# Nanobody substitutions against tRNA 2-thiouridine synthesizing protein A

Target, from Rhodospirillaceae: MTATDPPNADRTADRVLDARDLRCPLPVLRARKVLVGMEAGAVLEVCANDPASVEDFRRFCEQGAADLVAQHAEGDGLYRHWLRRRPA

Starting nanobody, numbered sequentially: QVQLVESGGGLAQAGGSLRLSCAASGRTSSDLIMAWFRQPPGKEREFVAAGLFSGGFLYYADSVKGRFTISRDNAKNTVYLQMNSLKPEDTAVYYCAAVGLDGVNINKTPLYWGQGTQVTVSS

Computed backbone of the complex, before any changes:
Amino acid sequence: MTATDPPNADRTADRVLDARDLRCPLPVLRARKVLVGMEAGAVLEVCANDPASVEDFRRFCEQGAADLVAQHAEGDGLYRHWLRRRPA
Amino acid sequence: QVQLVESGGGLAQAGGSLRLSCAASGRTSSDLIMAWFRQPPGKEREFVAAGLFSGGFLYYADSVKGRFTISRDNAKNTVYLQMNSLKPEDTAVYYCAAVGLDGVNINKTPLYWGQGTQVTVSS
């Protein structure tokens, strides 16, 4: 199953991280590495297939590591997370 | 290349405490991320805790949240795992791990492992 109409207006990303087949917490740790190298305001898309990634990225952003733009469950066990790099 | 050495494992009684240490050496950097994993007898290795200390981000497995605390001594390049309220289910070989932060190929960033330290919790 796939989502045919993503609900997020900011689905365009400046960089994509493929975190499929990584288990908690590796998607979050990899995303942190990528984000620190991006310009403020830039958006990282993370592709994961661990359902724990939804809560992991929510918690990651609640603690100020990035701004959570959107999350989308695509079906077929695929999850996409859009994270905005915060100003310094 | 990073070298990791765990210490502080041993025997504890249920309800007791232990503190594990992980010293990092070799090609370390300010953006190296440190984590703890464990392998219970007859089970797969599982995540315990991780620290992104430069941003104050600490992340725990649900099974240890509230009982274990990860911390870092920046001066000694050492990460700790304080384990309180120990249960027999915490019996495992505990491994320190580091996420290498190589900017060339993010999907091939290595995960370095220590050799492990045994923690045994008796009732």

All structures and binding changes here are computed, not measured.

## p.Phe57Trp

The binder carrying p.Phe57Trp is predicted to match the starting design, which remains the template. In CDR2, Phe57 touches target Val28 and Phe60. Tryptophan also reaches Leu29, Arg32 and Ala65, but binder Ile106 loses target Leu17, possibly offsetting the wider coverage.

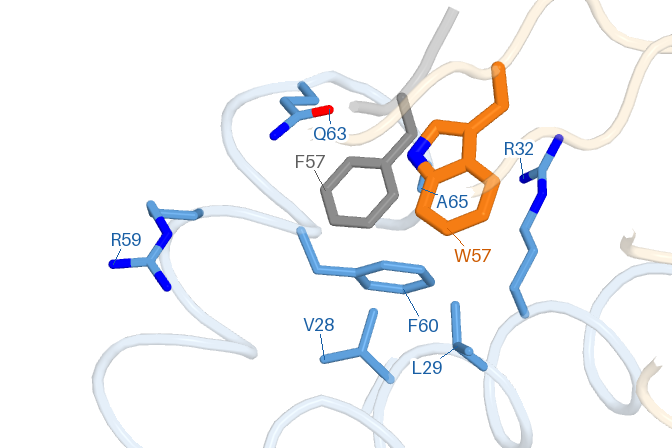
p.Phe57Trp (old side chain gray, new orange) among target residues in blue, including Val28, Arg32 and Phe60. Here and below, any dashes link polar atoms that lie close in one sampled model; only those that persist from model to model count as bonds in the text.

## p.Ile106Trp

The predicted classification of p.Ile106Trp is affinity-neutral. This CDR3 position trades target Leu17 for Leu22, Leu26 and Arg30, apparently exchanging one largely hydrophobic contact for another. The template keeps isoleucine.

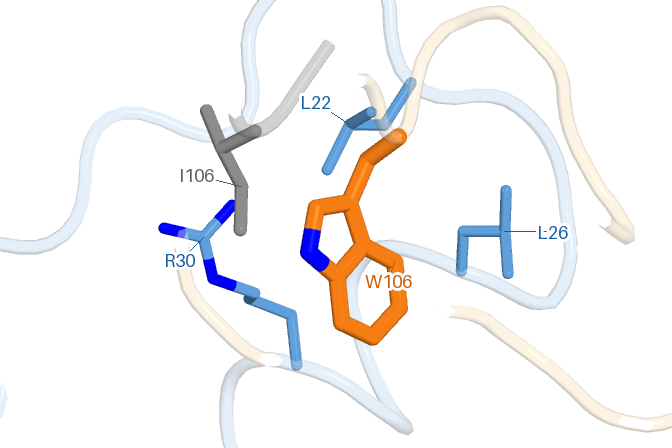
p.Ile106Trp with target Leu22, Leu26 and Arg30.

## p.Gly56Asp

For p.Gly56Asp, the predicted call is no change in binding. Neither residue at this CDR2 position makes lasting contact with the target, so the added charge seemingly finds no partner. Glycine stays.

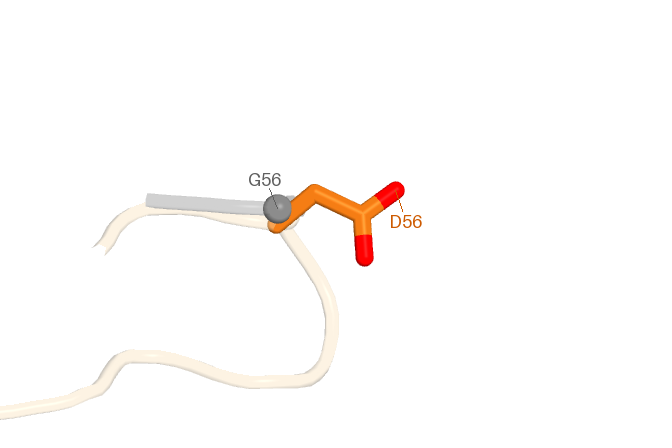
p.Gly56Asp, with no target residue close enough to draw.

## p.Ser54Gln

Compared with the template, p.Ser54Gln is predicted to enhance affinity. Neither side chain engages the target steadily from CDR2. Elsewhere, binder Asn107 gains a backbone hydrogen bond with target Arg30, while binder Ile106 loses Leu17, so any effect looks indirect. This variant becomes the template.

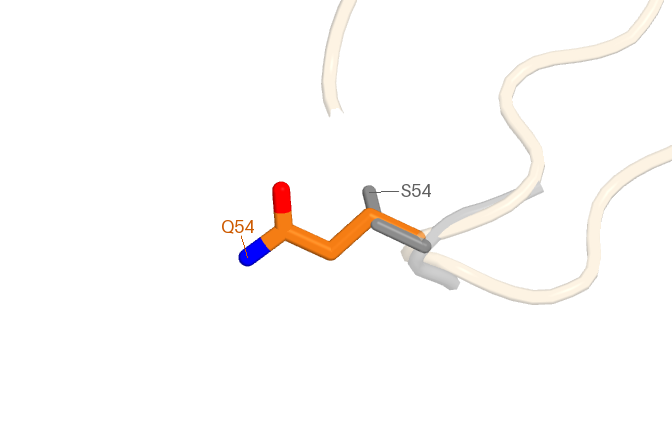
p.Ser54Gln, with no target residue nearby.

## p.Ile33Leu + p.Ala50Ile + p.Leu58His

The binder carrying these substitutions is predicted to fall far short of the template and is dropped. In the template, CDR1 Ile33 and CDR2 Ala50 both meet target Leu29, Ile33 also touches Lys33, and binder Leu58 grazes Gln63. The variant cannot be placed reliably. Crowding around Leu29 is plausible, though no substitution is isolated.

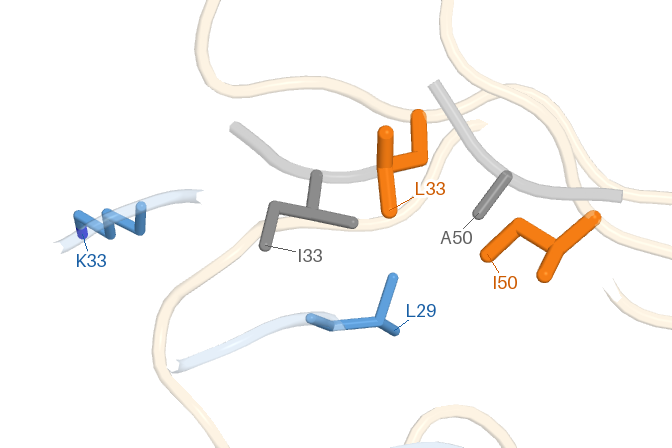
p.Ile33Leu and p.Ala50Ile with target Leu29 and Lys33.

## p.Leu52Gln + p.Phe57Tyr

This CDR2 pair is classified as affinity-reducing in prediction and is not kept. Binder Leu52 lies against target Arg32 and Lys33, and Phe57 against Arg32, Phe60 and Ala65. The variant's pose is uncertain, but both substitutions add polar groups where nonpolar packing may be preferred.

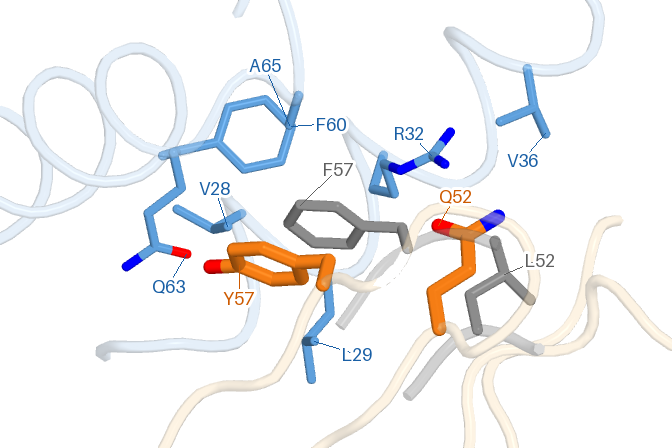
p.Leu52Gln and p.Phe57Tyr near target Leu29, Arg32 and Phe60.

## p.Phe57Leu + p.Tyr59Leu + p.Thr109Ile

The predicted call here is reduced binding, leaving the template unchanged. Binder Phe57 and Tyr59 share target Phe60, Tyr59 hydrogen-bonds to target Arg59, and CDR3 Thr109 has a backbone hydrogen bond with Arg30. No dependable pose emerges. Removing both CDR2 rings together may cost too much packing.

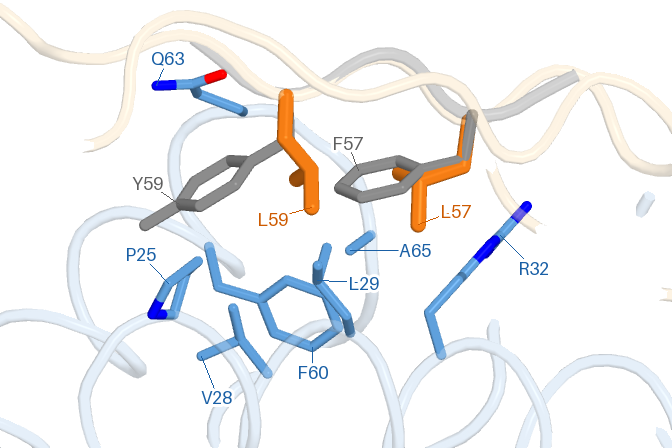
p.Phe57Leu and p.Tyr59Leu near target Pro25, Val28 and Phe60.

## p.Phe57Trp + p.Asn107Thr

Relative to the template, this pair is predicted to preserve affinity, and it is not adopted. The pose shifts, with Trp57 gaining target Leu29 but losing Ala65. Thr107 only brushes target Asp18, giving up the backbone bond to Arg30, which therefore seems dispensable.

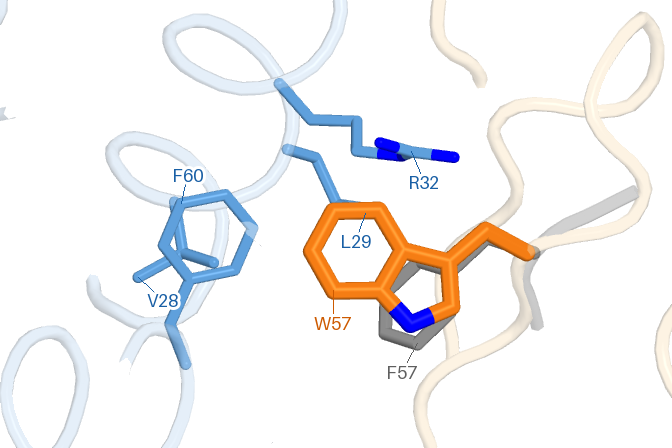
p.Phe57Trp with target Val28, Leu29, Arg32 and Phe60.

## p.Gly55Glu + p.Phe57Trp

The binder carrying this pair is expected to match the template, which stays. Glu55 touches target Val36 but forfeits glycine's backbone hydrogen bond with Arg32, while Trp57 adds target Leu29. The gains and losses may cancel.

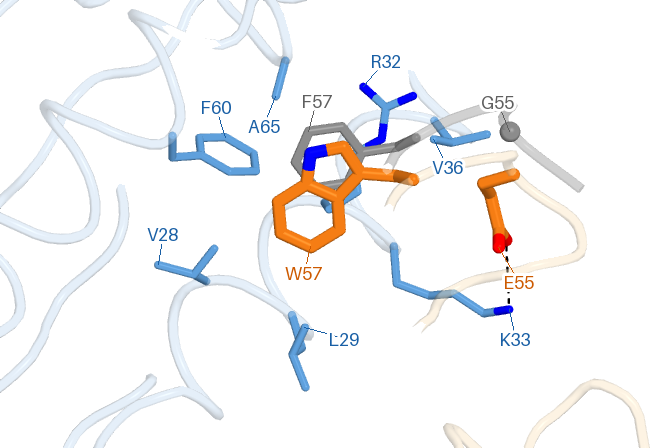
p.Gly55Glu and p.Phe57Trp near target Leu29, Arg32 and Val36.

## p.Ile33Leu + p.Tyr59Val

The predicted classification is strongly affinity-reducing, and the variant is discarded. Binder Ile33 contacts target Leu29 and Lys33, while Tyr59 spans target Val28, Arg59, Phe60 and Gln63. Their replacements yield no credible pose. Leu33 now appears in two large losses, suggesting a poor fit without isolating it.

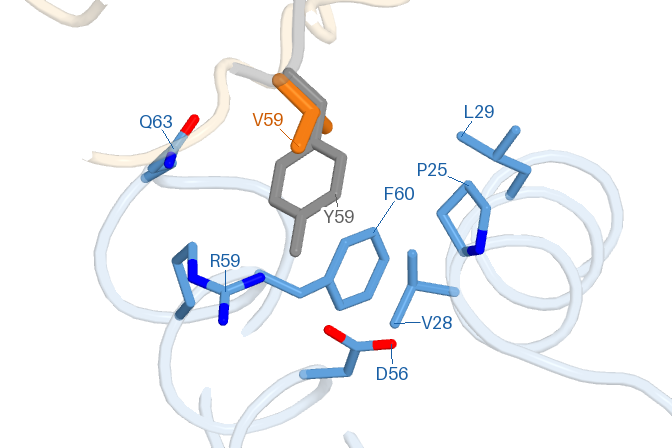
p.Tyr59Val near target Val28, Arg59, Phe60 and Gln63.

## p.Ile33Val + p.Val99Tyr

The predicted call for this pair is enhanced binding, making it the template. CDR3 Val99 only skims target Arg30, whereas tyrosine rests against Leu26. The smaller Val33 retains just a light touch on target Leu29, which binder Leu52 and Phe57 now reach in a shifted pose. A ring meeting a leucine could explain the gain, but so could the reseating.

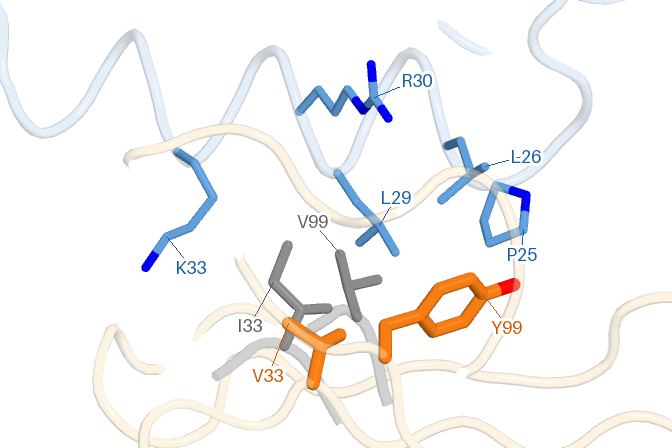
p.Ile33Val and p.Val99Tyr near target Leu26, Leu29 and Arg30.

## p.Phe57Ile + p.Tyr59Trp

Against the template, this pair is predicted to reduce affinity sharply and is set aside. Binder Phe57 covers target Leu29, Arg32, Phe60 and Ala65, and Tyr59 hydrogen-bonds to target Asp56 and Arg59. The variant's placement is unresolved. Isoleucine may fill the ring's site poorly, or tryptophan may be too bulky.

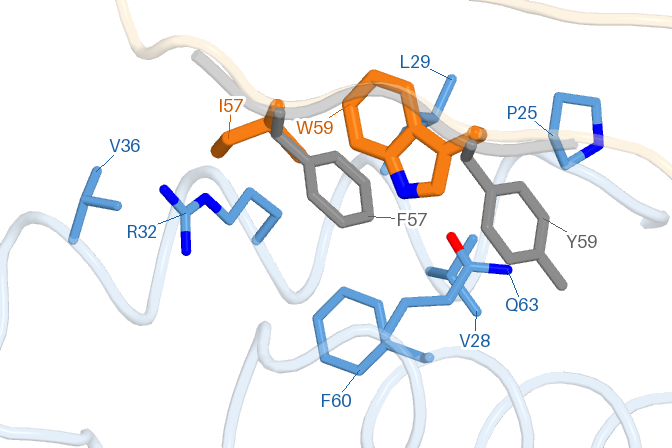
p.Phe57Ile and p.Tyr59Trp near target Pro25, Val28 and Phe60.

## p.Leu52Phe + p.Asn105Trp + p.Lys108Tyr

The binder carrying these substitutions is predicted to underperform the template badly and goes no further. Binder Leu52 sits against target Leu29, Arg32 and Lys33, while in CDR3 Asn105 grazes Arg30 and Lys108 touches Leu22. The variant has no trustworthy pose, perhaps because the added rings overfill the interface.

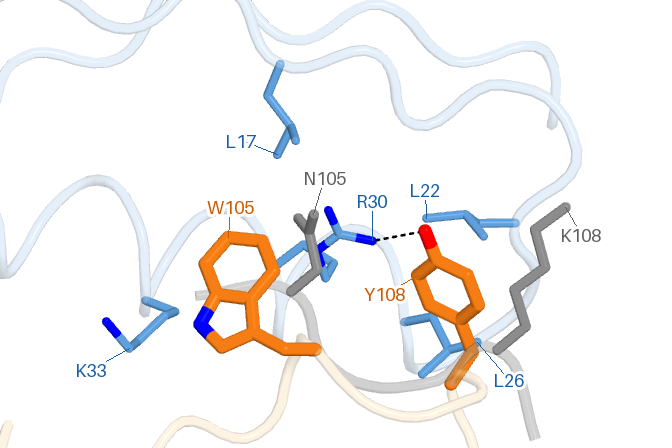
p.Asn105Trp and p.Lys108Tyr near target Leu22, Leu26 and Arg30.

## p.Thr28Ile + p.Leu58Thr + p.Tyr59Val

This combination is classified as affinity-enhancing in prediction and becomes the template. CDR1 position 28 has no steady target contact before or after. Where Leu58 grazed target Gln63, Thr58 hydrogen-bonds to it through both backbone and side chain. Val59 loses tyrosine's hydrogen bonds but touches target Pro25 and Asp56. The pose shifts, and binder Asp31 forms a salt bridge with Arg32.

Credit cannot be divided, but p.Tyr59Val, previously part of a large loss, is evidently tolerated in this setting.

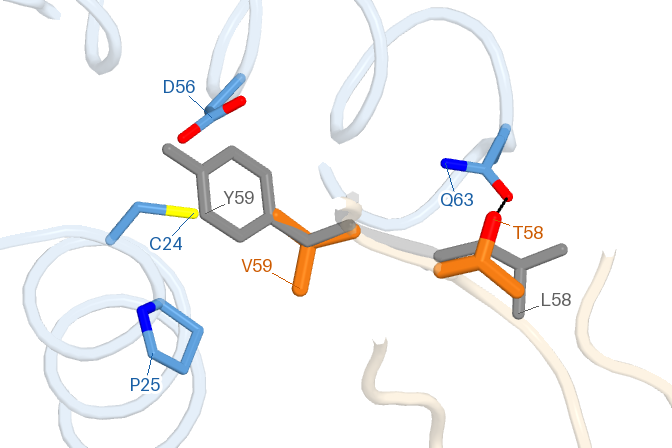
p.Leu58Thr and p.Tyr59Val with target Cys24, Pro25, Asp56 and Gln63.

## p.Gln54Ser + p.Gly55Ala

The predicted call is enhanced binding, and the pair is carried forward. Position 54 returns to serine, still without steady contact. Unlike this template's Gly55, Ala55 touches target Arg32 and Val36 and makes a backbone hydrogen bond with Arg32, although binder Asp31 loses its salt bridge. The methyl group is the likelier contributor, but is not tested alone.

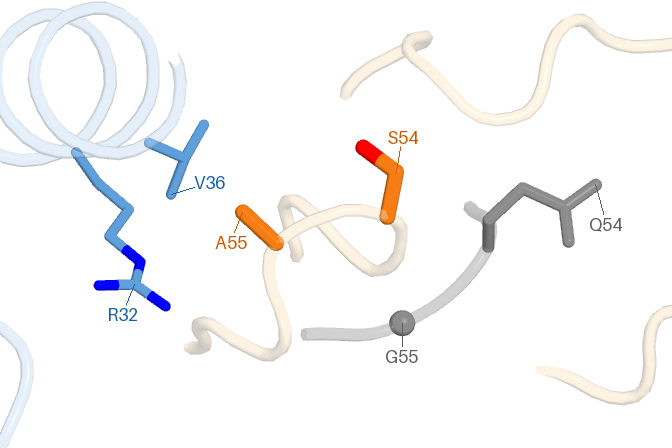
p.Gln54Ser and p.Gly55Ala with target Arg32 and Val36.

## p.Ser30Asp + p.Gly100Lys + p.Asn107Arg

Compared with the template, this variant is predicted to reduce affinity and is not retained. Binder positions 30 and 100 remain without steady contact, and Arg107 grazes target Leu26 but no longer Arg30. Binder Leu52 loses Arg32 and Lys33, and Ala55 loses its backbone bond. Adding positive charge against this basic face may be responsible.

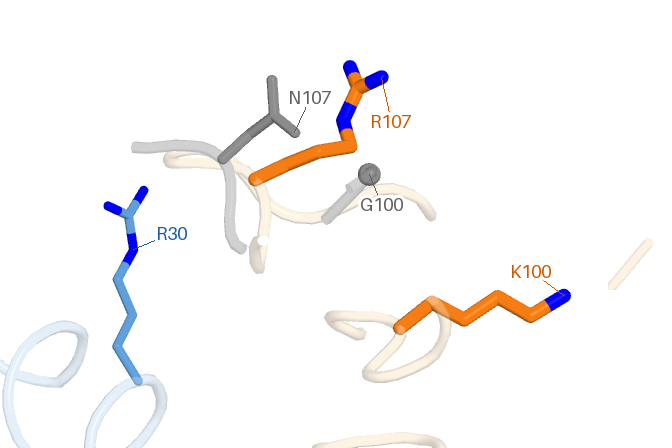
p.Gly100Lys and p.Asn107Arg with target Arg30.

## What the predictions favor

The best design carries p.Thr28Ile + p.Ile33Val + p.Gly55Ala + p.Leu58Thr + p.Tyr59Val + p.Val99Tyr. It has a confidently modelled interface and is predicted to bind far better than the start.

Final sequence: QVQLVESGGGLAQAGGSLRLSCAASGRISSDLVMAWFRQPPGKEREFVAAGLFSAGFTVYADSVKGRFTISRDNAKNTVYLQMNSLKPEDTAVYYCAAYGLDGVNINKTPLYWGQGTQVTVSS

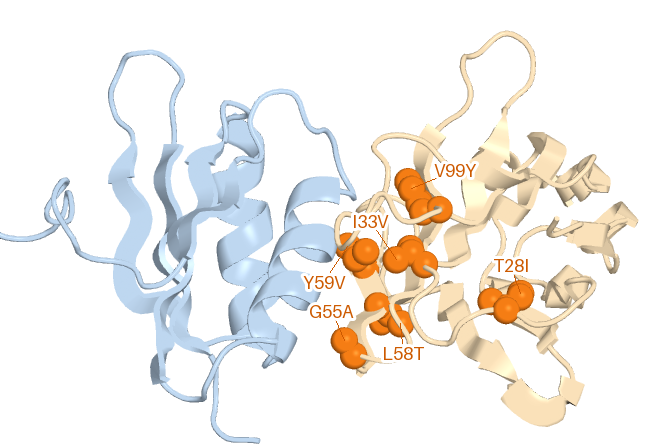
The final complex, with target in pale blue, binder in pale orange and substituted side chains as orange spheres.

The predictions favor nonpolar coverage of the target's helical face, especially Leu26, Val28, Leu29 and Phe60. Binder Phe57 is central, with tryptophan an even trade. Val33 and Val59 flank target Leu29, Leu52 meets the stems of Arg32 and Lys33, and the small Ala55 fits against Arg32 and Val36. From CDR3, Tyr99 covers target Leu26, and Ile106 spans Leu26, Leu29, Arg30 and Lys33. Framework Phe47 rests on target Cys24 and Pro25.

Polar support comes from backbone hydrogen bonds with target Arg30, Arg32 and Gln63, the last made by binder Thr58, and from a salt bridge between binder Asp62 and target Arg59.

The predictions disfavor leucine at binder position 33, polar or bulkier replacements for Leu52, aliphatic residues or tyrosine at 57, and extra rings at 105 and 108 or positive charges at 100 and 107. All were tested only in combinations, so each warning is provisional.